Substitutions in a minibinder against Eubacterium single-stranded DNA-binding protein

The starting design is a 69-residue helical minibinder that lays its first two helices and the following loop against a single-stranded DNA-binding protein from Eubacterium. All structures and binding effects described here are computed, not measured.

Target sequence, possibly one domain of the protein: MLTNGVITHFEKLVGYRSKTYKAYFEKQDNSKNSKDGEKASHALFVAVPTLKELPFQNGDLIVIGKCSLKIDNTSEKAKSDSYRQLRNNCKVYTVSSVEPCLFGSKRMWHYELGCD

Starting binder sequence: SERMERVRRRLDEALDRAEAERERNELERLIMGLRFAMRNGGSPPPSFKPLPELMAEGERAIEEAARRQ

In silico complex, binder last:
Amino acid sequence: MLTNGVITHFEKLVGYRSKTYKAYFEKQDNSKNSKDGEKASHALFVAVPTLKELPFQNGDLIVIGKCSLKIDNTSEKAKSDSYRQLRNNCKVYTVSSVEPCLFGSKRMWHYELGCD
Amino acid sequence: SERMERVRRRLDEALDRAEAERERNELERLIMGLRFAMRNGGSPPPSFKPLPELMAEGERAIEEAARRQ
Repeated sequence: MLTNGVITHFEKLVGYRSKTYKAYFEKQDNSKNSKDGEKASHALFVAVPTLKELPFQNGDLIVIGKCSLKIDNTSEKAKSDSYRQLRNNCKVYTVSSVEPCLFGSKRMWHYELGCD
Repeated sequence: SERMERVRRRLDEALDRAEAERERNELERLIMGLRFAMRNGGSPPPSFKPLPELMAEGERAIEEAARRQ
């Protein structure tokens, strides 16, 4: 399946633990999408090839590229500080839709993420 | 649309039977463009051809694959 880089995914339900995935991603022009219609206008579209279920959920975070910053869950202050560091130093997208596409040709199996 | 879904499905079937890597890569690109368009109000990603051209390419690829069967 077509890919154009990597993303770093931060899984909210497990303290924003992160993992890097090969993906196809494309930033979307919200002004043009708004004029063409109200539908499904996300700031970032991401497709992640996979043969397995992946733990993507709404509220998770996406950073384009390999991100070495980690969320520190050893205290509430550490978590808040590291979360702020992440958002201050990276463009952070939040997953707002998840569509598993595990059908058709296995070469095309993937997840689609709408991110804002 | 129902037409886009039918074309996408037939492209998936053609992809499973394709043997040449170049043909597989072409089919994968077409399927990706159509899947995105179906979720984005008929608009493929900016790096893809407009939907009418993408659909025409898809239909030609289906016909070509059918002749090989």

Binder helix 1 lies along the target's Phe103–Ser105 loop and its helical residues Arg107 and Met108. Helix 2 runs from there across the target's strands, reaching Tyr24, Phe45 and Glu112, and the binder's next loop meets target Tyr24 and Glu26. Each round alters the current lead, initially this design, and substituted residues always belong to the binder.

Round 1 tries Asp12Asn/Asn40Tyr. Asp12 in helix 1 touches target Gly104 and hydrogen-bonds to the Ser105 backbone, while Asn40 in helix 2 grazes target Lys39. The pair is predicted to be neutral and is not kept. The variant cannot be placed reliably on the target, so contacts offer no explanation.

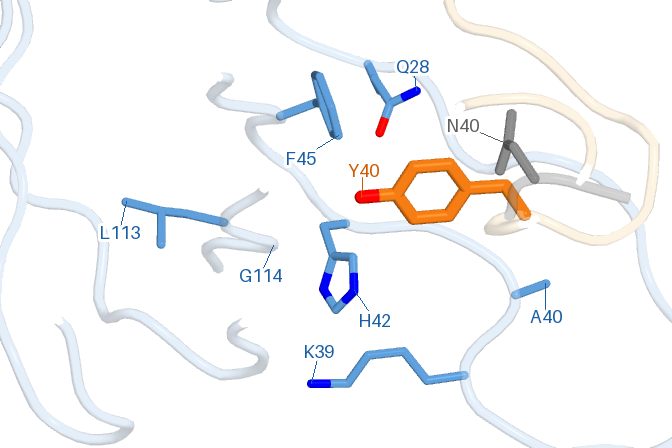
Asn40Tyr, with the old side chain in gray, the new one in orange and target residues, including Gln28, Lys39 and Phe45, in blue. Here and below, any dashes link polar atoms that lie close in one sampled model; some don't hold up in repeat predictions, and the text doesn't count them.

Round 2 makes Leu15Ala/Ser47Ala. Leu15 in helix 1 rests against target Ser105, Arg107 and Met108, and loop residue Ser47 hydrogen-bonds to target Tyr24 and Glu26. The calculation disfavors the pair, and the binding mode is uncertain. Alanine removes nonpolar bulk at one site and a hydroxyl at the other, and either loss could be responsible.

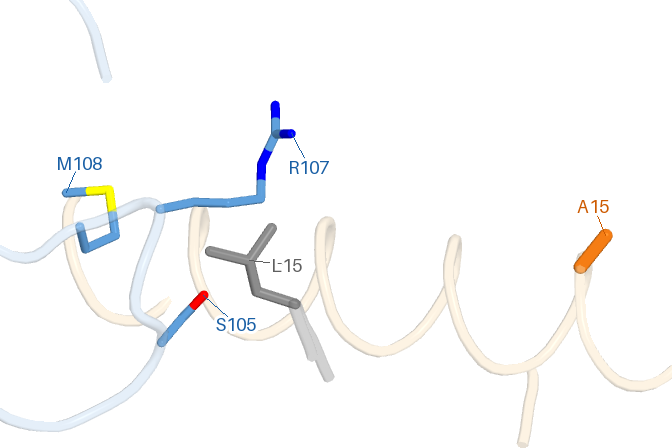
Leu15Ala, overlaid on the earlier design's pose, with target Ser105, Arg107 and Met108.

Round 3 tests Arg8Lys in helix 1, where arginine lies against target Phe103. It is predicted to weaken binding. No dependable complex emerges, but lysine keeps the charge, so arginine's reach or flat guanidinium group may be what suits the aromatic ring.

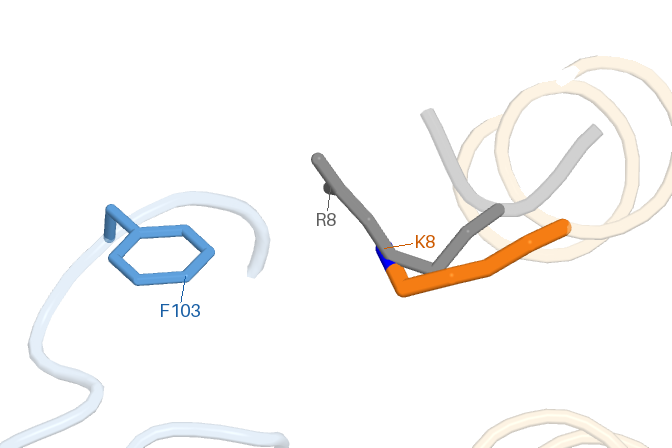
Arg8Lys beside target Phe103.

Round 4 brings Glu28Asp/Ile31Val to helix 2. Both original residues touch target Met108, and Glu28 forms a salt bridge with target Arg107. The change is predicted to impair binding and leaves the binder's placement unclear. Each side chain loses one carbon and may fall short of its partner, though the two effects cannot be separated.

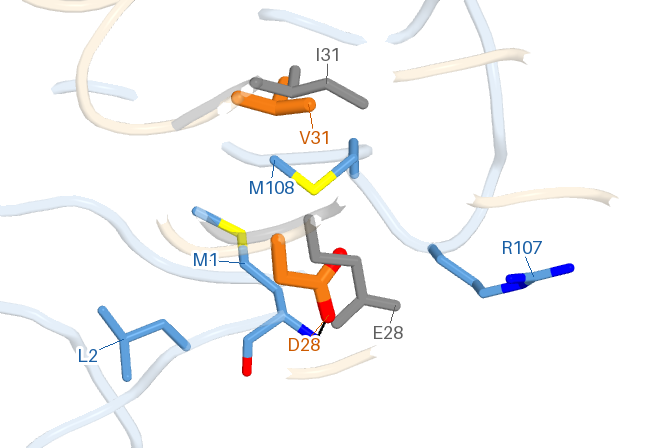
Glu28Asp/Ile31Val with target Met1, Leu2, Arg107 and Met108.

Round 5 places Ser43Thr at a loop position without lasting target contact. The predicted effect is neutral, and serine stays. Threonine also makes no stable contact, which probably explains the indifference.

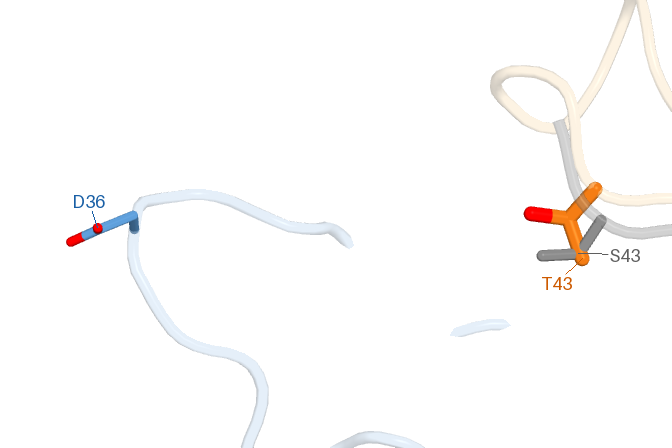
Ser43Thr with target Asp36.

Round 6 tries Pro46Asn in the same loop, where proline leans on target Glu26. The calculation favors neither version, so proline remains. Asn46 makes a backbone hydrogen bond with target Glu26 and binder Asp12 gains contact with target Ser105, while binder Phe36 leaves target Gln28. These changes may cancel.

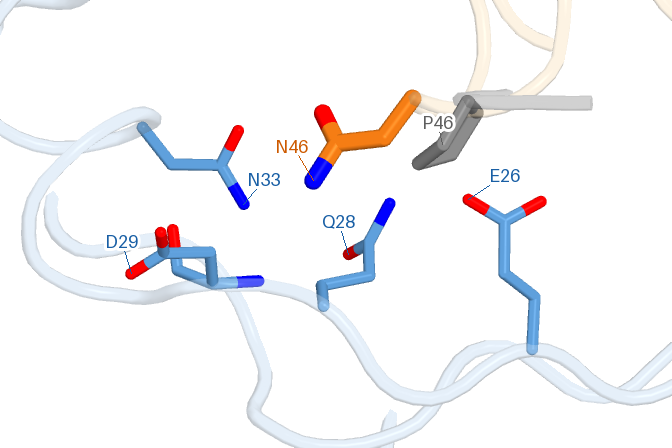
Pro46Asn with target Glu26, Gln28, Asp29 and Asn33.

Round 7 makes Arg24Ala in helix 2, where the arginine sits against the likewise positive target Arg107. This is predicted to strengthen binding greatly, and the variant becomes the current lead. Ala24 only brushes Arg107, so relief of charge repulsion is the likely cause. Binder Phe36 gains contact with target Met1 and Ala47, and binder Phe48 with target Tyr24, although binder Asp12 and Arg35 give up some interactions.

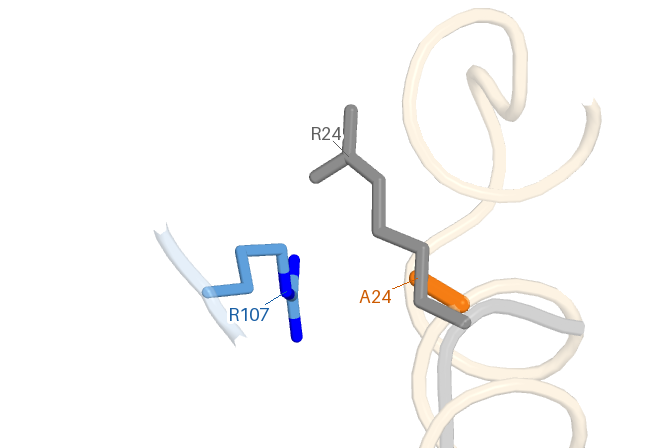
Arg24Ala beside target Arg107.

Round 8 combines Arg8Gln/Leu15Arg, replacing the arginine on target Phe103 and the leucine against target Ser105, Arg107 and Met108. The pair is predicted to be strongly deleterious, with no trustworthy bound structure. Arg15 plausibly brings repulsion back to target Arg107, but losing Arg8 may also matter.

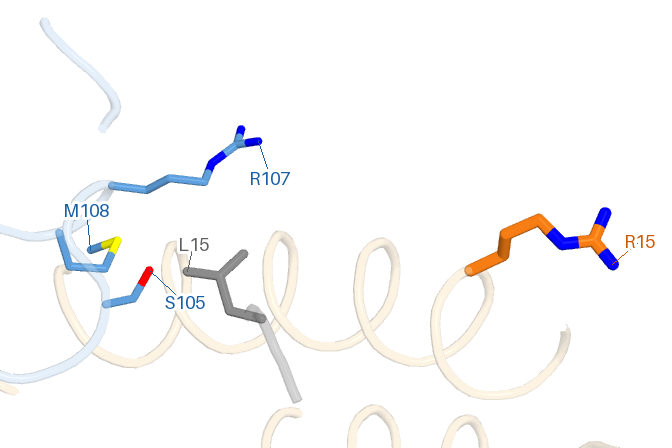
Leu15Arg, overlaid on the earlier design's pose, with target Ser105, Arg107 and Met108.

Round 9 tests Ser47Asp. In the current lead, this serine hydrogen-bonds to target Glu26 through both side chain and backbone. The calculation strongly disfavors the substitution. The geometry is unresolved, but a carboxylate would be expected to repel Glu26 and cannot donate a hydrogen bond as the hydroxyl does.

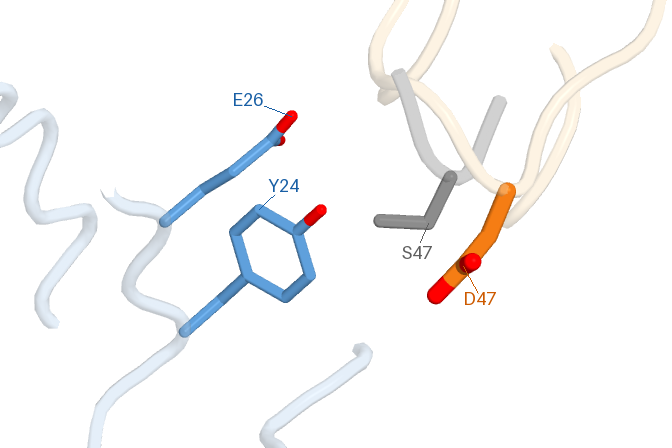
Ser47Asp with target Tyr24 and Glu26.

Round 10 introduces Met32Gln in helix 2, where methionine contacts target Met1, Leu2, Tyr24 and Met108. Binding is predicted to improve, and the substitution is carried forward. Gln32 keeps those contacts except Tyr24 and hydrogen-bonds to the target's Leu2 backbone, suggesting that a similarly sized amide satisfies a polar group that methionine only covers. Binder Ser47 shifts from target Glu26 toward Tyr24, and binder Phe48 reaches target Leu2.

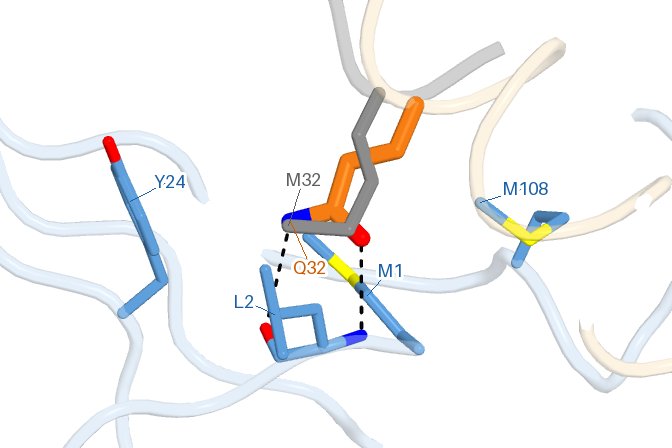
Met32Gln among target Met1, Leu2, Tyr24 and Met108.

Round 11 tries Gln32Glu/Arg39Phe. Gln32 holds the target's Leu2 backbone, while Arg39, further along helix 2, touches target Glu99 and forms a salt bridge with Glu112. The pair is predicted to weaken binding sharply, and no reliable arrangement is found. Loss of the amide donor, partial burial of a new charge and removal of the salt bridge could each contribute.

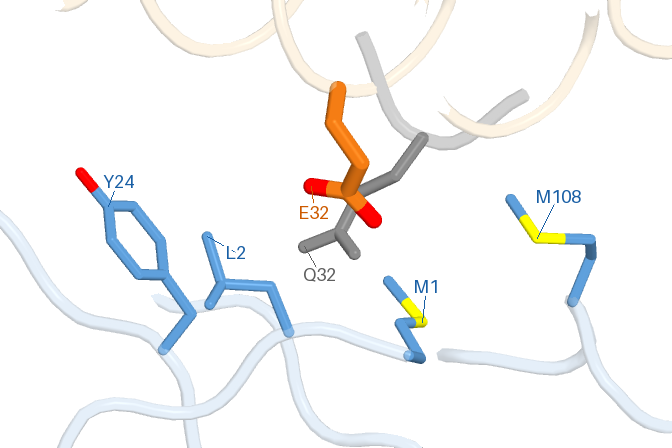
Gln32Glu among target Met1, Leu2, Tyr24 and Met108.

Round 12 applies Ser47Asp to the current lead, where the serine now touches and hydrogen-bonds to target Tyr24. It is predicted to be highly deleterious. Asp47 hardly reaches Tyr24, and amid other rearrangements binder Arg8 and Arg35 lose interactions with target Phe103. As before, an acid near target Glu26 seems a poor replacement for a hydroxyl.

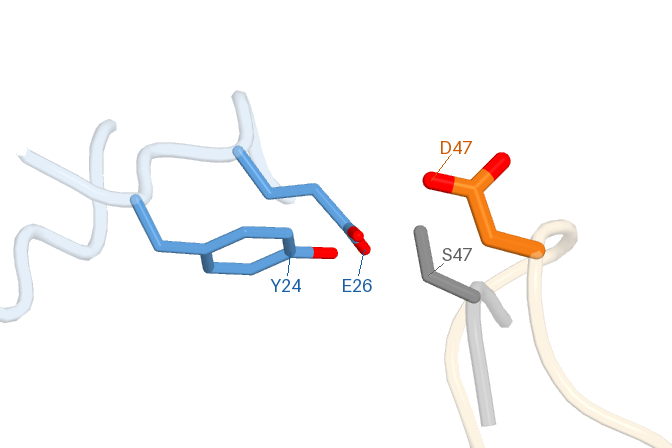
Ser47Asp beside target Tyr24 and Glu26.

Round 13 makes Asp12Glu/Glu53Val. Asp12 lies on target Gly104 and Ser105, bonding to the latter's backbone, and Glu53 in helix 3 has no persistent target contact. The calculation favors the pair, which joins the current lead. Glu12 retains the Ser105 bond and Val53 stays off the interface. Binder Arg35 gains contact with target Met108, while binder Arg8, Leu15 and Gln32 lose touch with target Phe103, Ser105 and Met108, respectively. These shifts do not clearly explain the gain or assign it to either substitution.

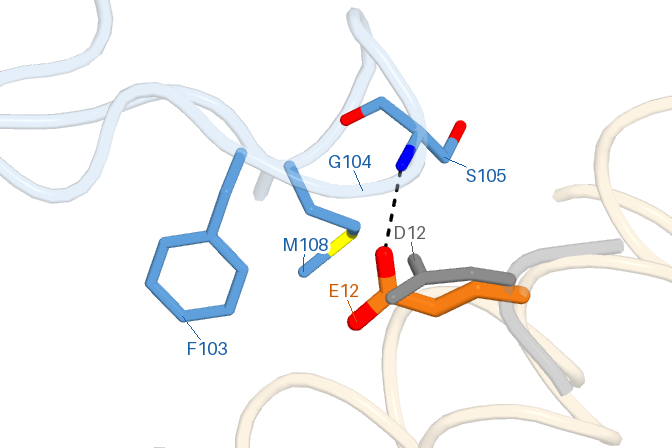
Asp12Glu with target Phe103, Gly104, Ser105 and Met108.

Round 14 tests Ala24Val/Asn40Asp in helix 2. Ala24 skims target Arg107, and Asn40 now has no regular partner. The combination is predicted to be beneficial and is kept. Val24 still only skims Arg107, and Asp40 lightly touches target Gln28 and Lys39. Attraction to that lysine may help, but the contacts are slight and neither substitution is tested alone.

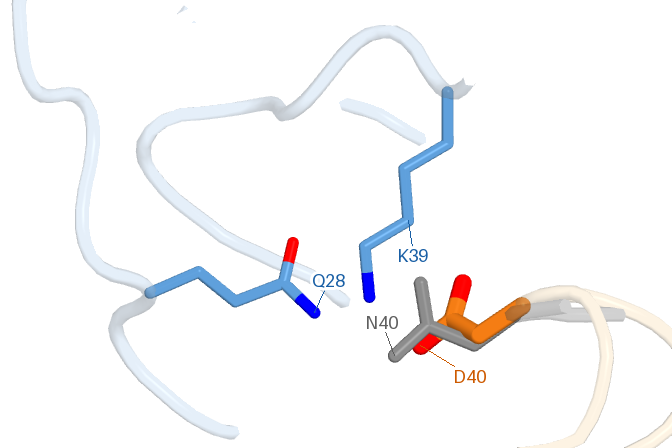
Asn40Asp with target Gln28 and Lys39.

Round 15 tries Val24Gln/Arg35Ile. Val24 sits at the edge of target Arg107, while Arg35 in helix 2 contacts target Phe103 and Met108 and hydrogen-bonds to the Phe103 backbone. Binding is predicted to be severely impaired, and the binder's position is uncertain. Isoleucine's side chain cannot make that bond, a plausible cause, though Gln24 may share responsibility.

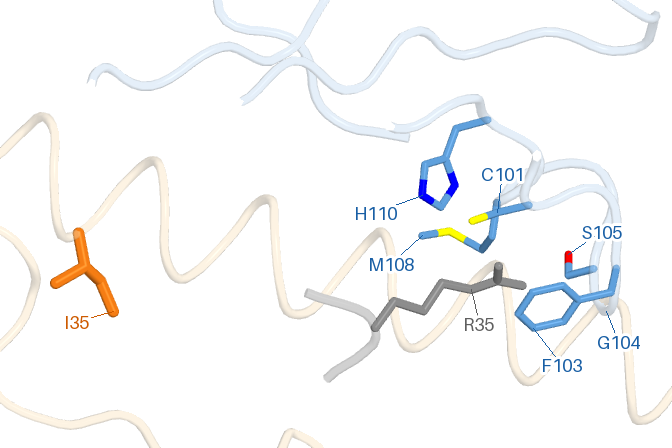
Arg35Ile, overlaid on the earlier design's pose, with target residues including Phe103, Met108 and His110.

Round 16 makes Arg35Glu alone, replacing the same partner of target Phe103 and Met108. It is heavily disfavored by the calculation. Glu35 loses those interactions and lies near the negative target Glu112, and binder Glu12 loosens against target Ser105. The site appears to need a long, positive hydrogen-bond donor, which neither glutamate nor isoleucine supplies.

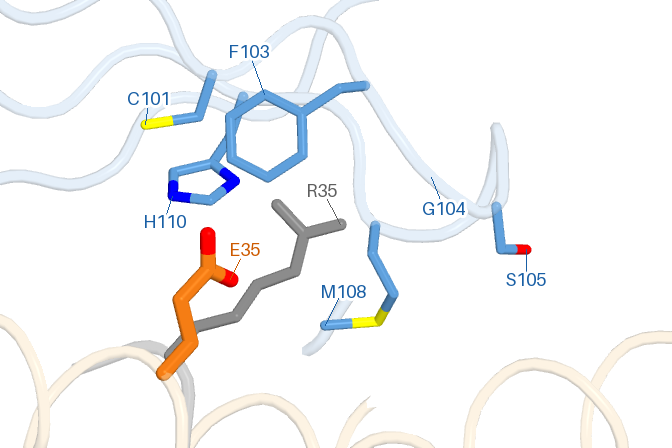
Arg35Glu with target residues including Phe103, Met108 and His110.

Round 17 introduces Phe36Trp/Ser43Glu. Phe36 in helix 2 nestles among target Met1, Tyr24, Phe45 and Ala47, and Ser43 has no consistent contact. The pair is predicted to weaken binding greatly. Trp36 keeps the same neighbors and adds a hydrogen bond to target Glu112, while Glu43 finds no partner, so the contacts do not explain the result. Crowding by the larger ring and the added negative charge are both possible causes.

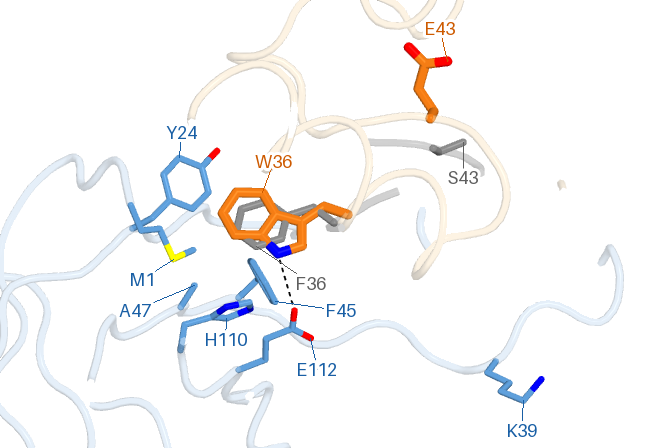
Phe36Trp/Ser43Glu with target residues including Met1, Tyr24, Phe45, Ala47 and Glu112.

The best design overall is the lead from round 14, carrying Asp12Glu/Arg24Val/Met32Gln/Asn40Asp/Glu53Val. It is predicted to bind far better than the starting design, and its interface is modelled with confidence.

Final binder sequence: SERMERVRRRLEEALDRAEAEREVNELERLIQGLRFAMRDGGSPPPSFKPLPVLMAEGERAIEEAARRQ

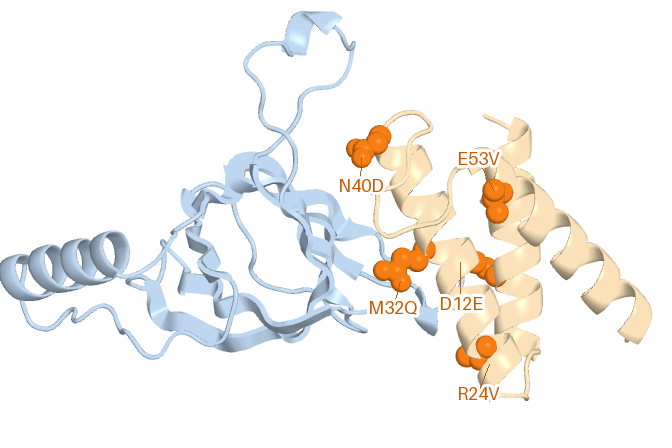
The final complex, with the target in pale blue, the binder in pale orange and side chains that differ from the start as orange spheres.

Against this target, the predictions favor nonpolar contacts bordered by matched charges and hydrogen bonds. Binder Leu15 and Ile31 cover target Met108, binder Phe36 fills the patch formed by target Met1, Tyr24, Phe45 and Ala47, and binder Phe48 and Arg8 lie on target Tyr24 and Phe103, respectively. Binder Glu28 and Arg39 supply opposite charges for target Arg107 and Glu112. Long polar side chains at binder Glu12, Gln32 and Arg35 reach the target backbone at Ser105, Leu2 and Phe103, respectively. Binder Asp16 also bonds to target Ser105, and the small hydroxyl of binder Ser47 suits target Tyr24 and Glu26.

The calculation also favors a small uncharged residue at binder position 24, avoiding positive charge beside target Arg107. It disfavors acids at binder positions 35 and 47, near target Glu112 and Glu26, and lysine at binder position 8. Shortening binder Leu15, Glu28 or Ile31, enlarging Phe36 and replacing Arg39 also look unfavorable, though that evidence comes only from paired substitutions.